The starting design is a 78-residue helical minibinder that lays its fourth helix across the bacterial PTS IIA-like nitrogen-regulatory protein PtsN.

Target sequence: MHLIDLLSPSRVRIERAVTSKKRLLENLAALLSESLGGELERAIFDNLCARERMGSTALGHGVAIPHGRCAQLNAAIGAFVRLSEPVDFGAADGQPVDLIFALAVPQHFTHQHLVLLAELADMFARETVRDKLRAAPDTAALYRLLSDWQPASDAAA

Starting design: SPLATAERDARIVERKLEYARARERFGARAARLAFRDDEDITEEDDGLSEEEARRHLRDARFFVRVARRQERRARRRR

Modelled complex:
Amino acid sequence: MHLIDLLSPSRVRIERAVTSKKRLLENLAALLSESLGGELERAIFDNLCARERMGSTALGHGVAIPHGRCAQLNAAIGAFVRLSEPVDFGAADGQPVDLIFALAVPQHFTHQHLVLLAELADMFARETVRDKLRAAPDTAALYRLLSDWQPASDAAA
Amino acid sequence: SPLATAERDARIVERKLEYARARERFGARAARLAFRDDEDITEEDDGLSEEEARRHLRDARFFVRVARRQERRARRRR
């Protein structure tokens, strides 16, 4: 499964700032649901918050992967946000977060959920990837960078 | 450190699993008394089932593996 199967151009955003971690999670829930319904958006938000209470999903280096399981979903969905002004996310390295990949998955996903998280963590662990995402001029460029990601082809990027 | 933080988070989730087990086995009041001095167990955990806690523990242990891999990568890049 390619990470791009989780994204659409409408779920890749560049935002100036957010006031808090909680507000970011609210915005991510809205983005992941794409206004499909307040019930779905609220459920995603609640599950993102529930996961975050178990420990920060920040990976360090300004990256976070907020995620959660949602019973109302039939397929995994993703969203990506770059913040011009980083937000405090409780990262162990103390660095505020500006690169956020949010993931919502169906409740029954166990193994596939971990596989997706592993691919995201591996991608963001690469400084060259983080540099390119930070340097991208617009959301179309961000979407292309994410859609072109190949785990075995990092050097070709 | 990111690895130390992930390991601490996993240990906290393990205690939340034990709390969920205690609630199911001995009831809410007994479990709350037994865990009253655990600062990491909060009222929000009263709704956490044993199945949900086990899922969170698997996720927390996965994050330990990620942090350990990242630490090894950082050492090799030096």

Every structure and binding outcome here is a prediction from a modeled interface, not a measurement.

On that fourth helix, the binder's Phe62 rests against target Leu114, Leu117 and Ala118, and its Phe63 against target Thr57, Leu59 and His67. Binder Asp59 pairs with target Arg51, while binder Arg55 lies near target Arg69. To one side, the binder's Val13, Lys16, Leu48 and His56 gather around target Met54, and its Pro2 and Thr5 meet a target loop at Ala92. Each mutant is made from the best design so far, the reference, and compared with it.

Mutating aspartate 59 to serine is likely a setback for binding. The aspartate makes a salt bridge with target Arg51 and a hydrogen bond to target His67, and the mutant cannot be placed reliably on the target. The starting interface may depend on that charge pair, and the aspartate stays.

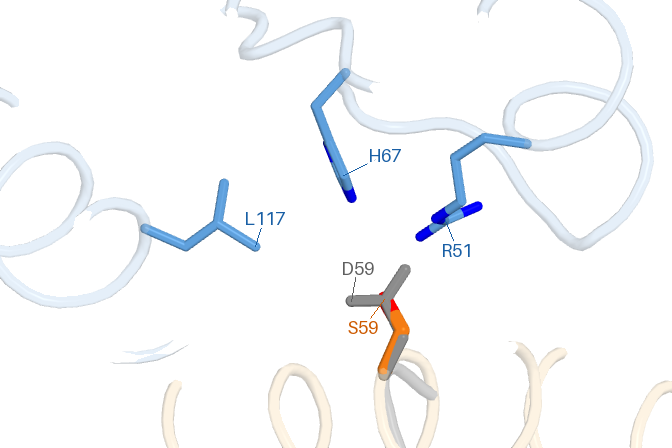
Aspartate 59 to serine, overlaid on the reference pose near target Arg51, His67 and Leu117, with the old side chain gray, the new one orange and target residues blue. Throughout, dashed lines are the polar contacts of just the one model drawn; a bond that most other predictions lack is treated as absent in the text.

With threonine 5 to valine and glutamate 52 to aspartate together, affinity is estimated to be higher than that of the reference. Valine touches target Ala92 as threonine does, but offers a methyl in place of a hydroxyl, which may suit that nonpolar neighbor. Neither acid at binder position 52 has a steady partner here. The credit cannot be assigned to either mutation, and both pass into the new reference.

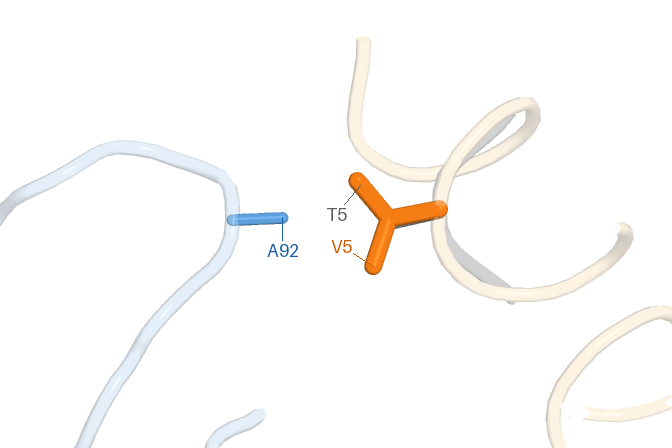
Threonine 5 to valine, beside target Ala92.

The predicted outcome of proline 2 to isoleucine is a large loss of engagement with the target. Proline sits against target Ala92, whereas the mutant has no dependable binding mode. Proline often suits the first turn of a helix, and a β-branched replacement may fit poorly there, though so modest a contact hardly explains the size of the loss. Proline is kept.

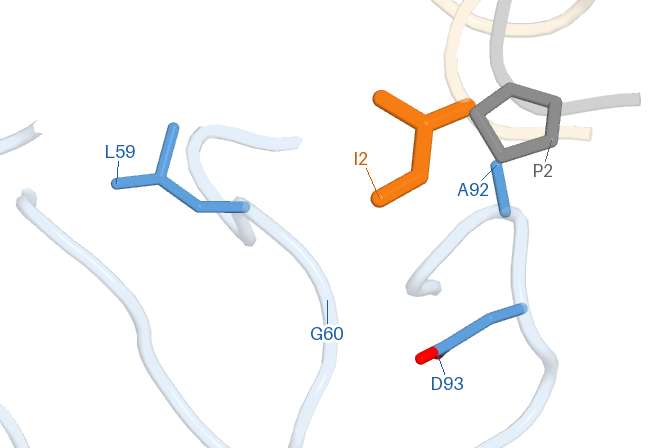
Proline 2 to isoleucine, overlaid on the reference pose near target Leu59, Ala92 and Asp93.

Computed affinity after phenylalanine 62 to methionine is sharply reduced. The ring lies on a target helix at Leu114, Leu117 and Ala118, and without it the binder's placement becomes uncertain. Methionine is hydrophobic too, but its flexible chain presumably covers this patch less well than a broad, rigid ring. The mutation is dropped.

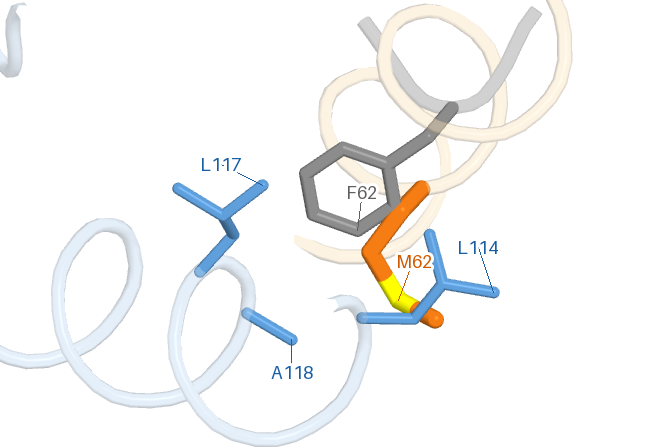
Phenylalanine 62 to methionine, with target Leu114, Leu117 and Ala118.

Leucine 48 to glutamate registers as probably far looser than the reference. The leucine reaches from a binder loop to target Met54, and the mutant yields no trustworthy complex. A carboxylate is costly to strip of water and gains little from a methionine, which could account for the result. Leucine remains.

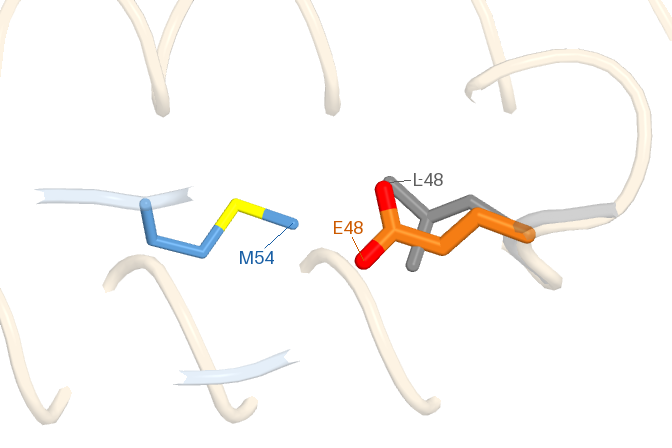
Leucine 48 to glutamate, overlaid on the reference pose beside target Met54.

Versus the reference, arginine 55 to asparagine combined with phenylalanine 63 to glutamine is predicted to bind far worse. Binder Arg55 lies against target Arg69 and hydrogen-bonds to the backbone of target Gln107, while binder Phe63 nestles among target Thr57, Leu59, Ile65 and His67. The double mutant does not dock convincingly. Trading that ring for a polar amide is a plausible cause, but the two effects cannot be separated, and neither mutation is kept.

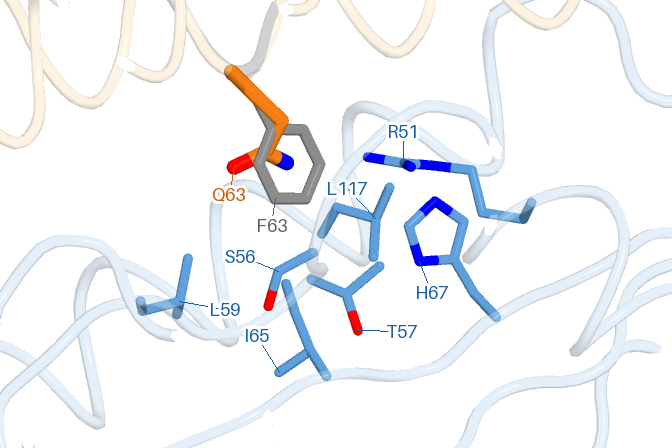
Phenylalanine 63 to glutamine, overlaid on the reference pose among target Thr57, Leu59, Ile65 and His67.

Aspartate 59 to serine, now made alongside binder Val5 and Asp52, is likely an improvement in binding. The salt bridge to target Arg51 goes, but the hydroxyl hydrogen-bonds to both that arginine and target His67. Elsewhere, binder Gln70 gains a hydrogen bond to the backbone of target Leu59, while binder Glu44 and Phe62 lose their packing against target Arg53 and Leu114, respectively. The same mutation fares worse in the starting design, so its effect depends on background. Perhaps serine, which is cheaper to bury, pays off only once the rest of the interface holds the binder in place. This mutant becomes the reference.

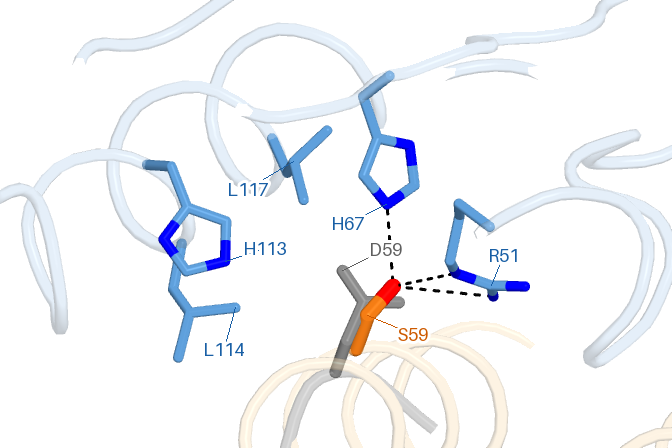
Aspartate 59 to serine, with target Arg51, His67, His113, Leu114 and Leu117.

The serine 59 to arginine mutant has an estimated affinity far below that of the reference. The small hydrogen-bonding partner of target Arg51 and His67 is gone, and no clear binding mode emerges. A long cation would be expected to crowd this site and repel the target's arginine. Serine is retained.

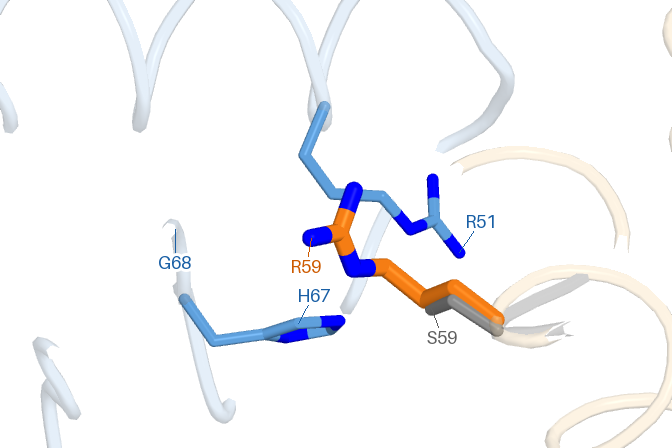
Serine 59 to arginine, overlaid on the reference pose near target Arg51, His67 and Gly68.

For histidine 56 to phenylalanine with phenylalanine 62 to aspartate, the modeled outcome is a large loss of engagement. In the reference, His56 contacts target Ala50, Arg51 and Met54, and Phe62 covers target Leu117 and Ala118. The mutant's position is too uncertain to show what replaces these contacts. A charge on the hydrophobic patch is the natural suspect, although the histidine's replacement may contribute. Both mutations are left behind.

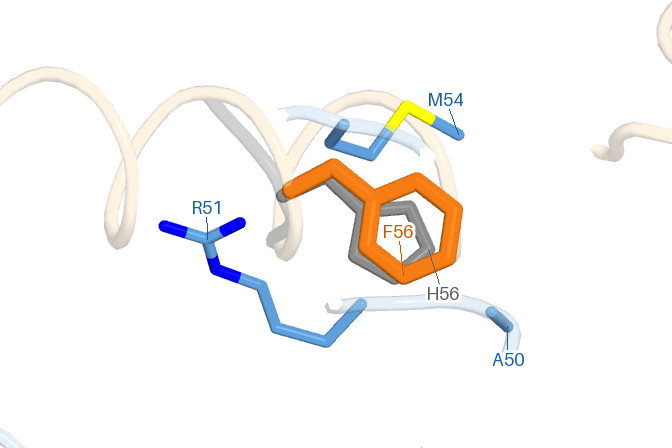
Histidine 56 to phenylalanine, overlaid on the reference pose near target Ala50, Arg51 and Met54.

Predicted affinity after arginine 55 to phenylalanine is greatly improved. The arginine offers a hydrogen bond to the backbone of target Gln107, but holds its positive charge next to target Arg69. The ring instead settles against target His67, Gly68, Arg69, Val105 and His113. Nearby, binder Glu51 gains a salt bridge with target Arg69, and binder Arg58 comes against target Thr110. The gain probably reflects both relief of repulsion and broader packing, and the mutant becomes the reference.

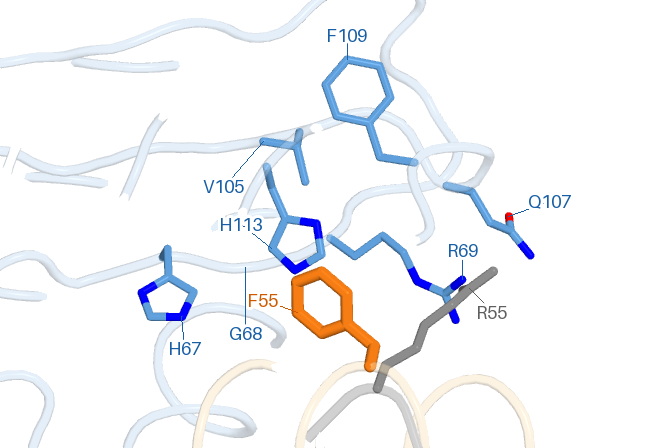
Arginine 55 to phenylalanine, among target His67, Gly68, Arg69, Val105, Gln107 and His113.

Leucine 48 to methionine comes out as probably indistinguishable from the reference in binding. Either side chain leans on target Met54. Taken with the glutamate result, this suggests that nonpolar character matters more here than exact shape. The reference keeps leucine.

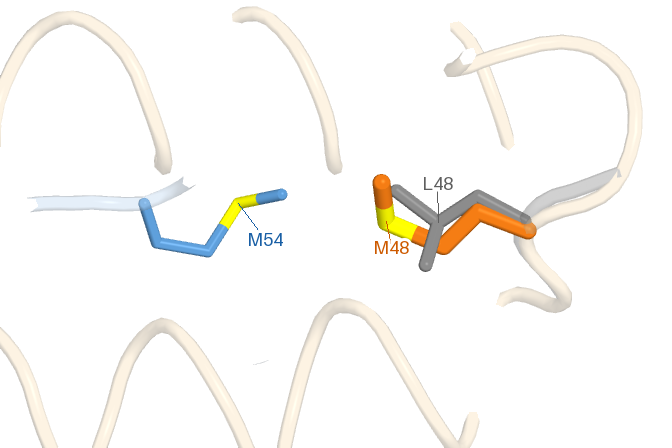
Leucine 48 to methionine, beside target Met54.

Against the reference, aspartate 9 to asparagine with phenylalanine 62 to methionine is expected to bind worse. Binder residue 9 only grazes target Met54, Gly55 and Ser56 in either form. Binder Met62 keeps target Leu117 but gives up Ala118. Binder Arg58 also loses its packing against target Thr110 and His111, although binder Val66 picks up target Ala121. The earlier single mutant points to the missing ring as the likelier cause, without clearing the asparagine. Neither mutation is carried forward.

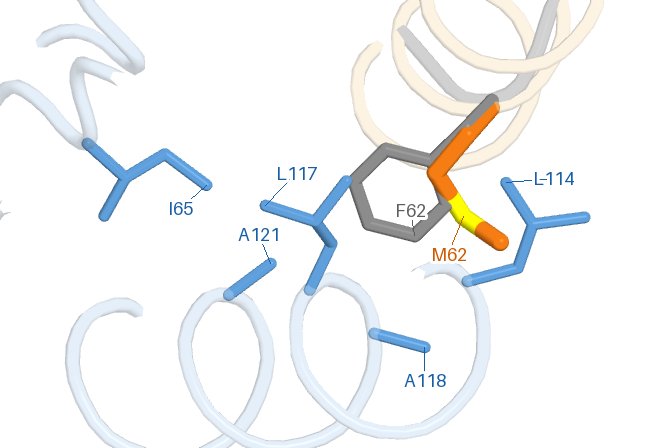
Phenylalanine 62 to methionine, with target Ile65, Leu114, Leu117, Ala118 and Ala121.

Arginine 58 to glycine is likely a wash for binding. The arginine runs along target Thr110, His111 and Leu114 and hydrogen-bonds to the histidine, whereas glycine merely brushes the leucine. The contacts alone would suggest a loss, so they do not explain this result. The reference stands.

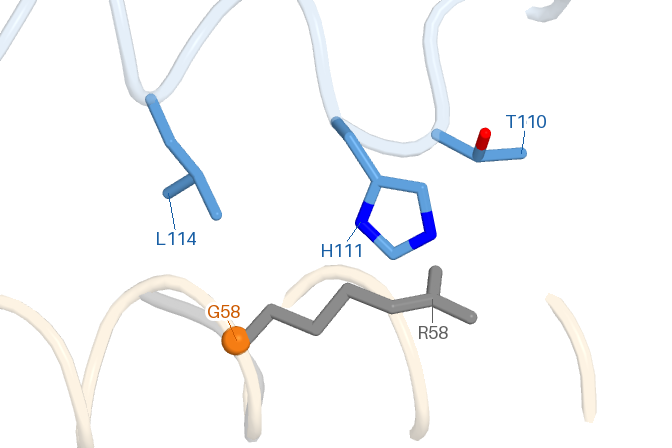
Arginine 58 to glycine, with target Thr110, His111 and Leu114.

The affinity of the glutamate 44 to aspartate mutant is estimated to be close to that of the reference. The shorter acid, on the binder's third helix, still touches target Arg53 but no longer forms the salt bridge. That ion pair may be worth little, as is common where water competes for both charges. Glutamate stays.

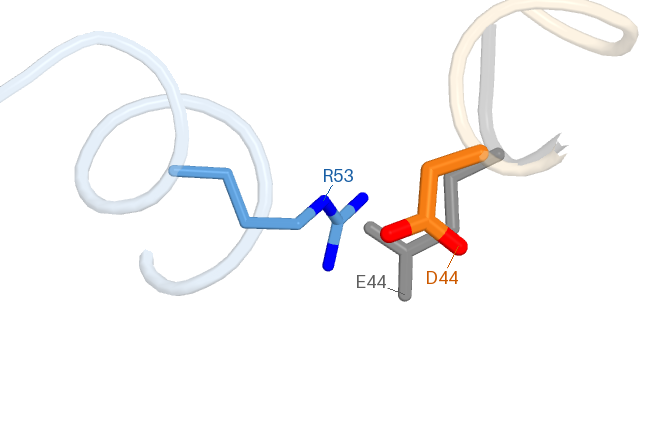
Glutamate 44 to aspartate, beside target Arg53.

The predicted outcome of proline 2 to methionine is essentially no change in engagement. Methionine keeps the contact with target Ala92 and extends to target Leu59 and Asp93, with no evident benefit. Proline is retained, but is apparently not essential. The contrast with isoleucine could reflect methionine's unbranched chain or a reference that has since become more forgiving.

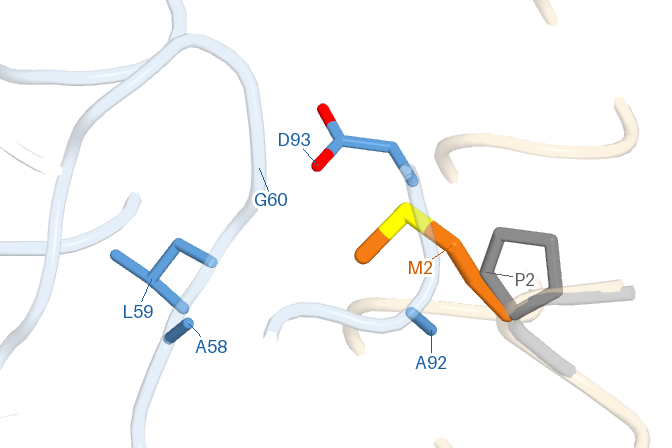
Proline 2 to methionine, near target Leu59, Ala92 and Asp93.

Modeled affinity after phenylalanine 63 to tyrosine is about unchanged. The ring still lies against target Thr57, Leu59 and His67, losing touch with Ile65 while adding a hydrogen bond to the Thr57 backbone. These differences may roughly cancel, and phenylalanine remains.

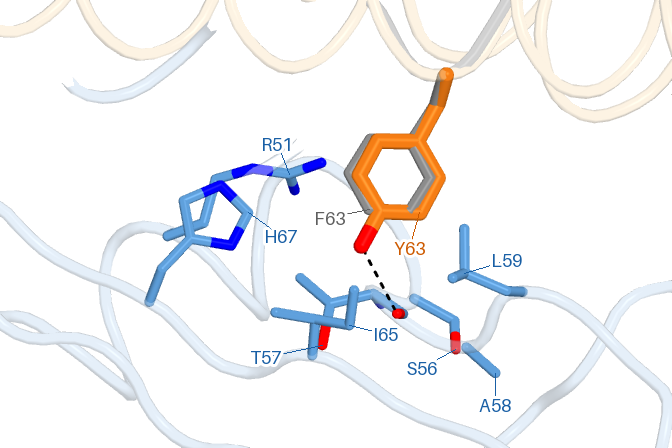
Phenylalanine 63 to tyrosine, among target Thr57, Leu59, Ile65 and His67.

Glutamate 51 to glutamine is probably neither tighter nor looser than the reference. The amide gives up the salt bridge with target Arg69 but stays against it, and also hydrogen-bonds to target Gln107. One polar interaction seems to stand in for another, and the reference is unaltered.

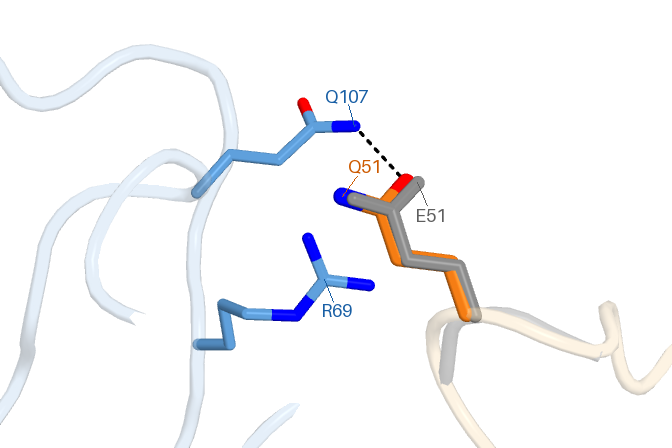
Glutamate 51 to glutamine, with target Arg69 and Gln107.

The best design overall carries threonine 5 to valine, glutamate 52 to aspartate, arginine 55 to phenylalanine and aspartate 59 to serine. It is predicted to bind far better than the start, with a confidently modeled interface in which binder Glu51 and Asp52 both form salt bridges to target Arg69.

Final design: SPLAVAERDARIVERKLEYARARERFGARAARLAFRDDEDITEEDDGLSEEDARFHLRSARFFVRVARRQERRARRRR

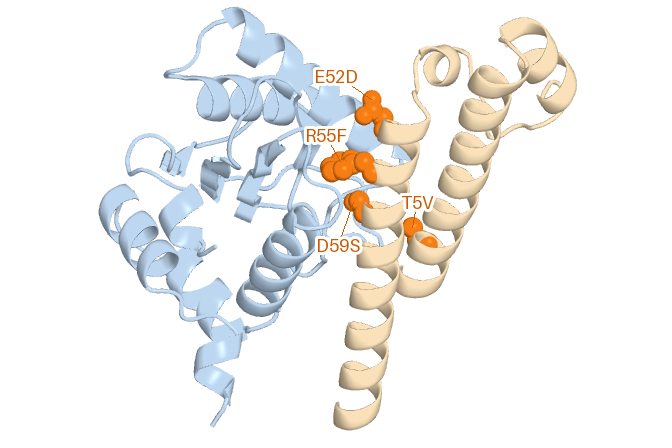
The whole final complex, with the target pale blue, the binder pale orange and the side chains that differ from the start as orange spheres.

Against PtsN, the predictions favor a binder helix that presents aromatic rings around a small polar residue. Phenylalanine at binder position 55, facing target His67, Arg69 and Val105, gives the clearest gain. Position 62 prefers phenylalanine over methionine against target Leu117 and Ala118, and position 63 accepts phenylalanine or tyrosine against target Thr57, Leu59 and His67. Between them, serine at 59 suits target Arg51 and His67, though it outperforms aspartate only in the background carrying binder Val5 and Asp52, which are favored as a pair. Off this helix, binder position 48 calls for a nonpolar side chain, leucine or methionine, against target Met54.

The models disfavor arginine at binder positions 55 and 59, next to the target's own arginines, as well as glutamate at 48 and isoleucine at 2. Polar replacements for the rings at 62 and 63 also look unfavorable, although that evidence comes from double mutants. The charged contacts at binder positions 44, 51 and 58 can each be given up with little predicted cost.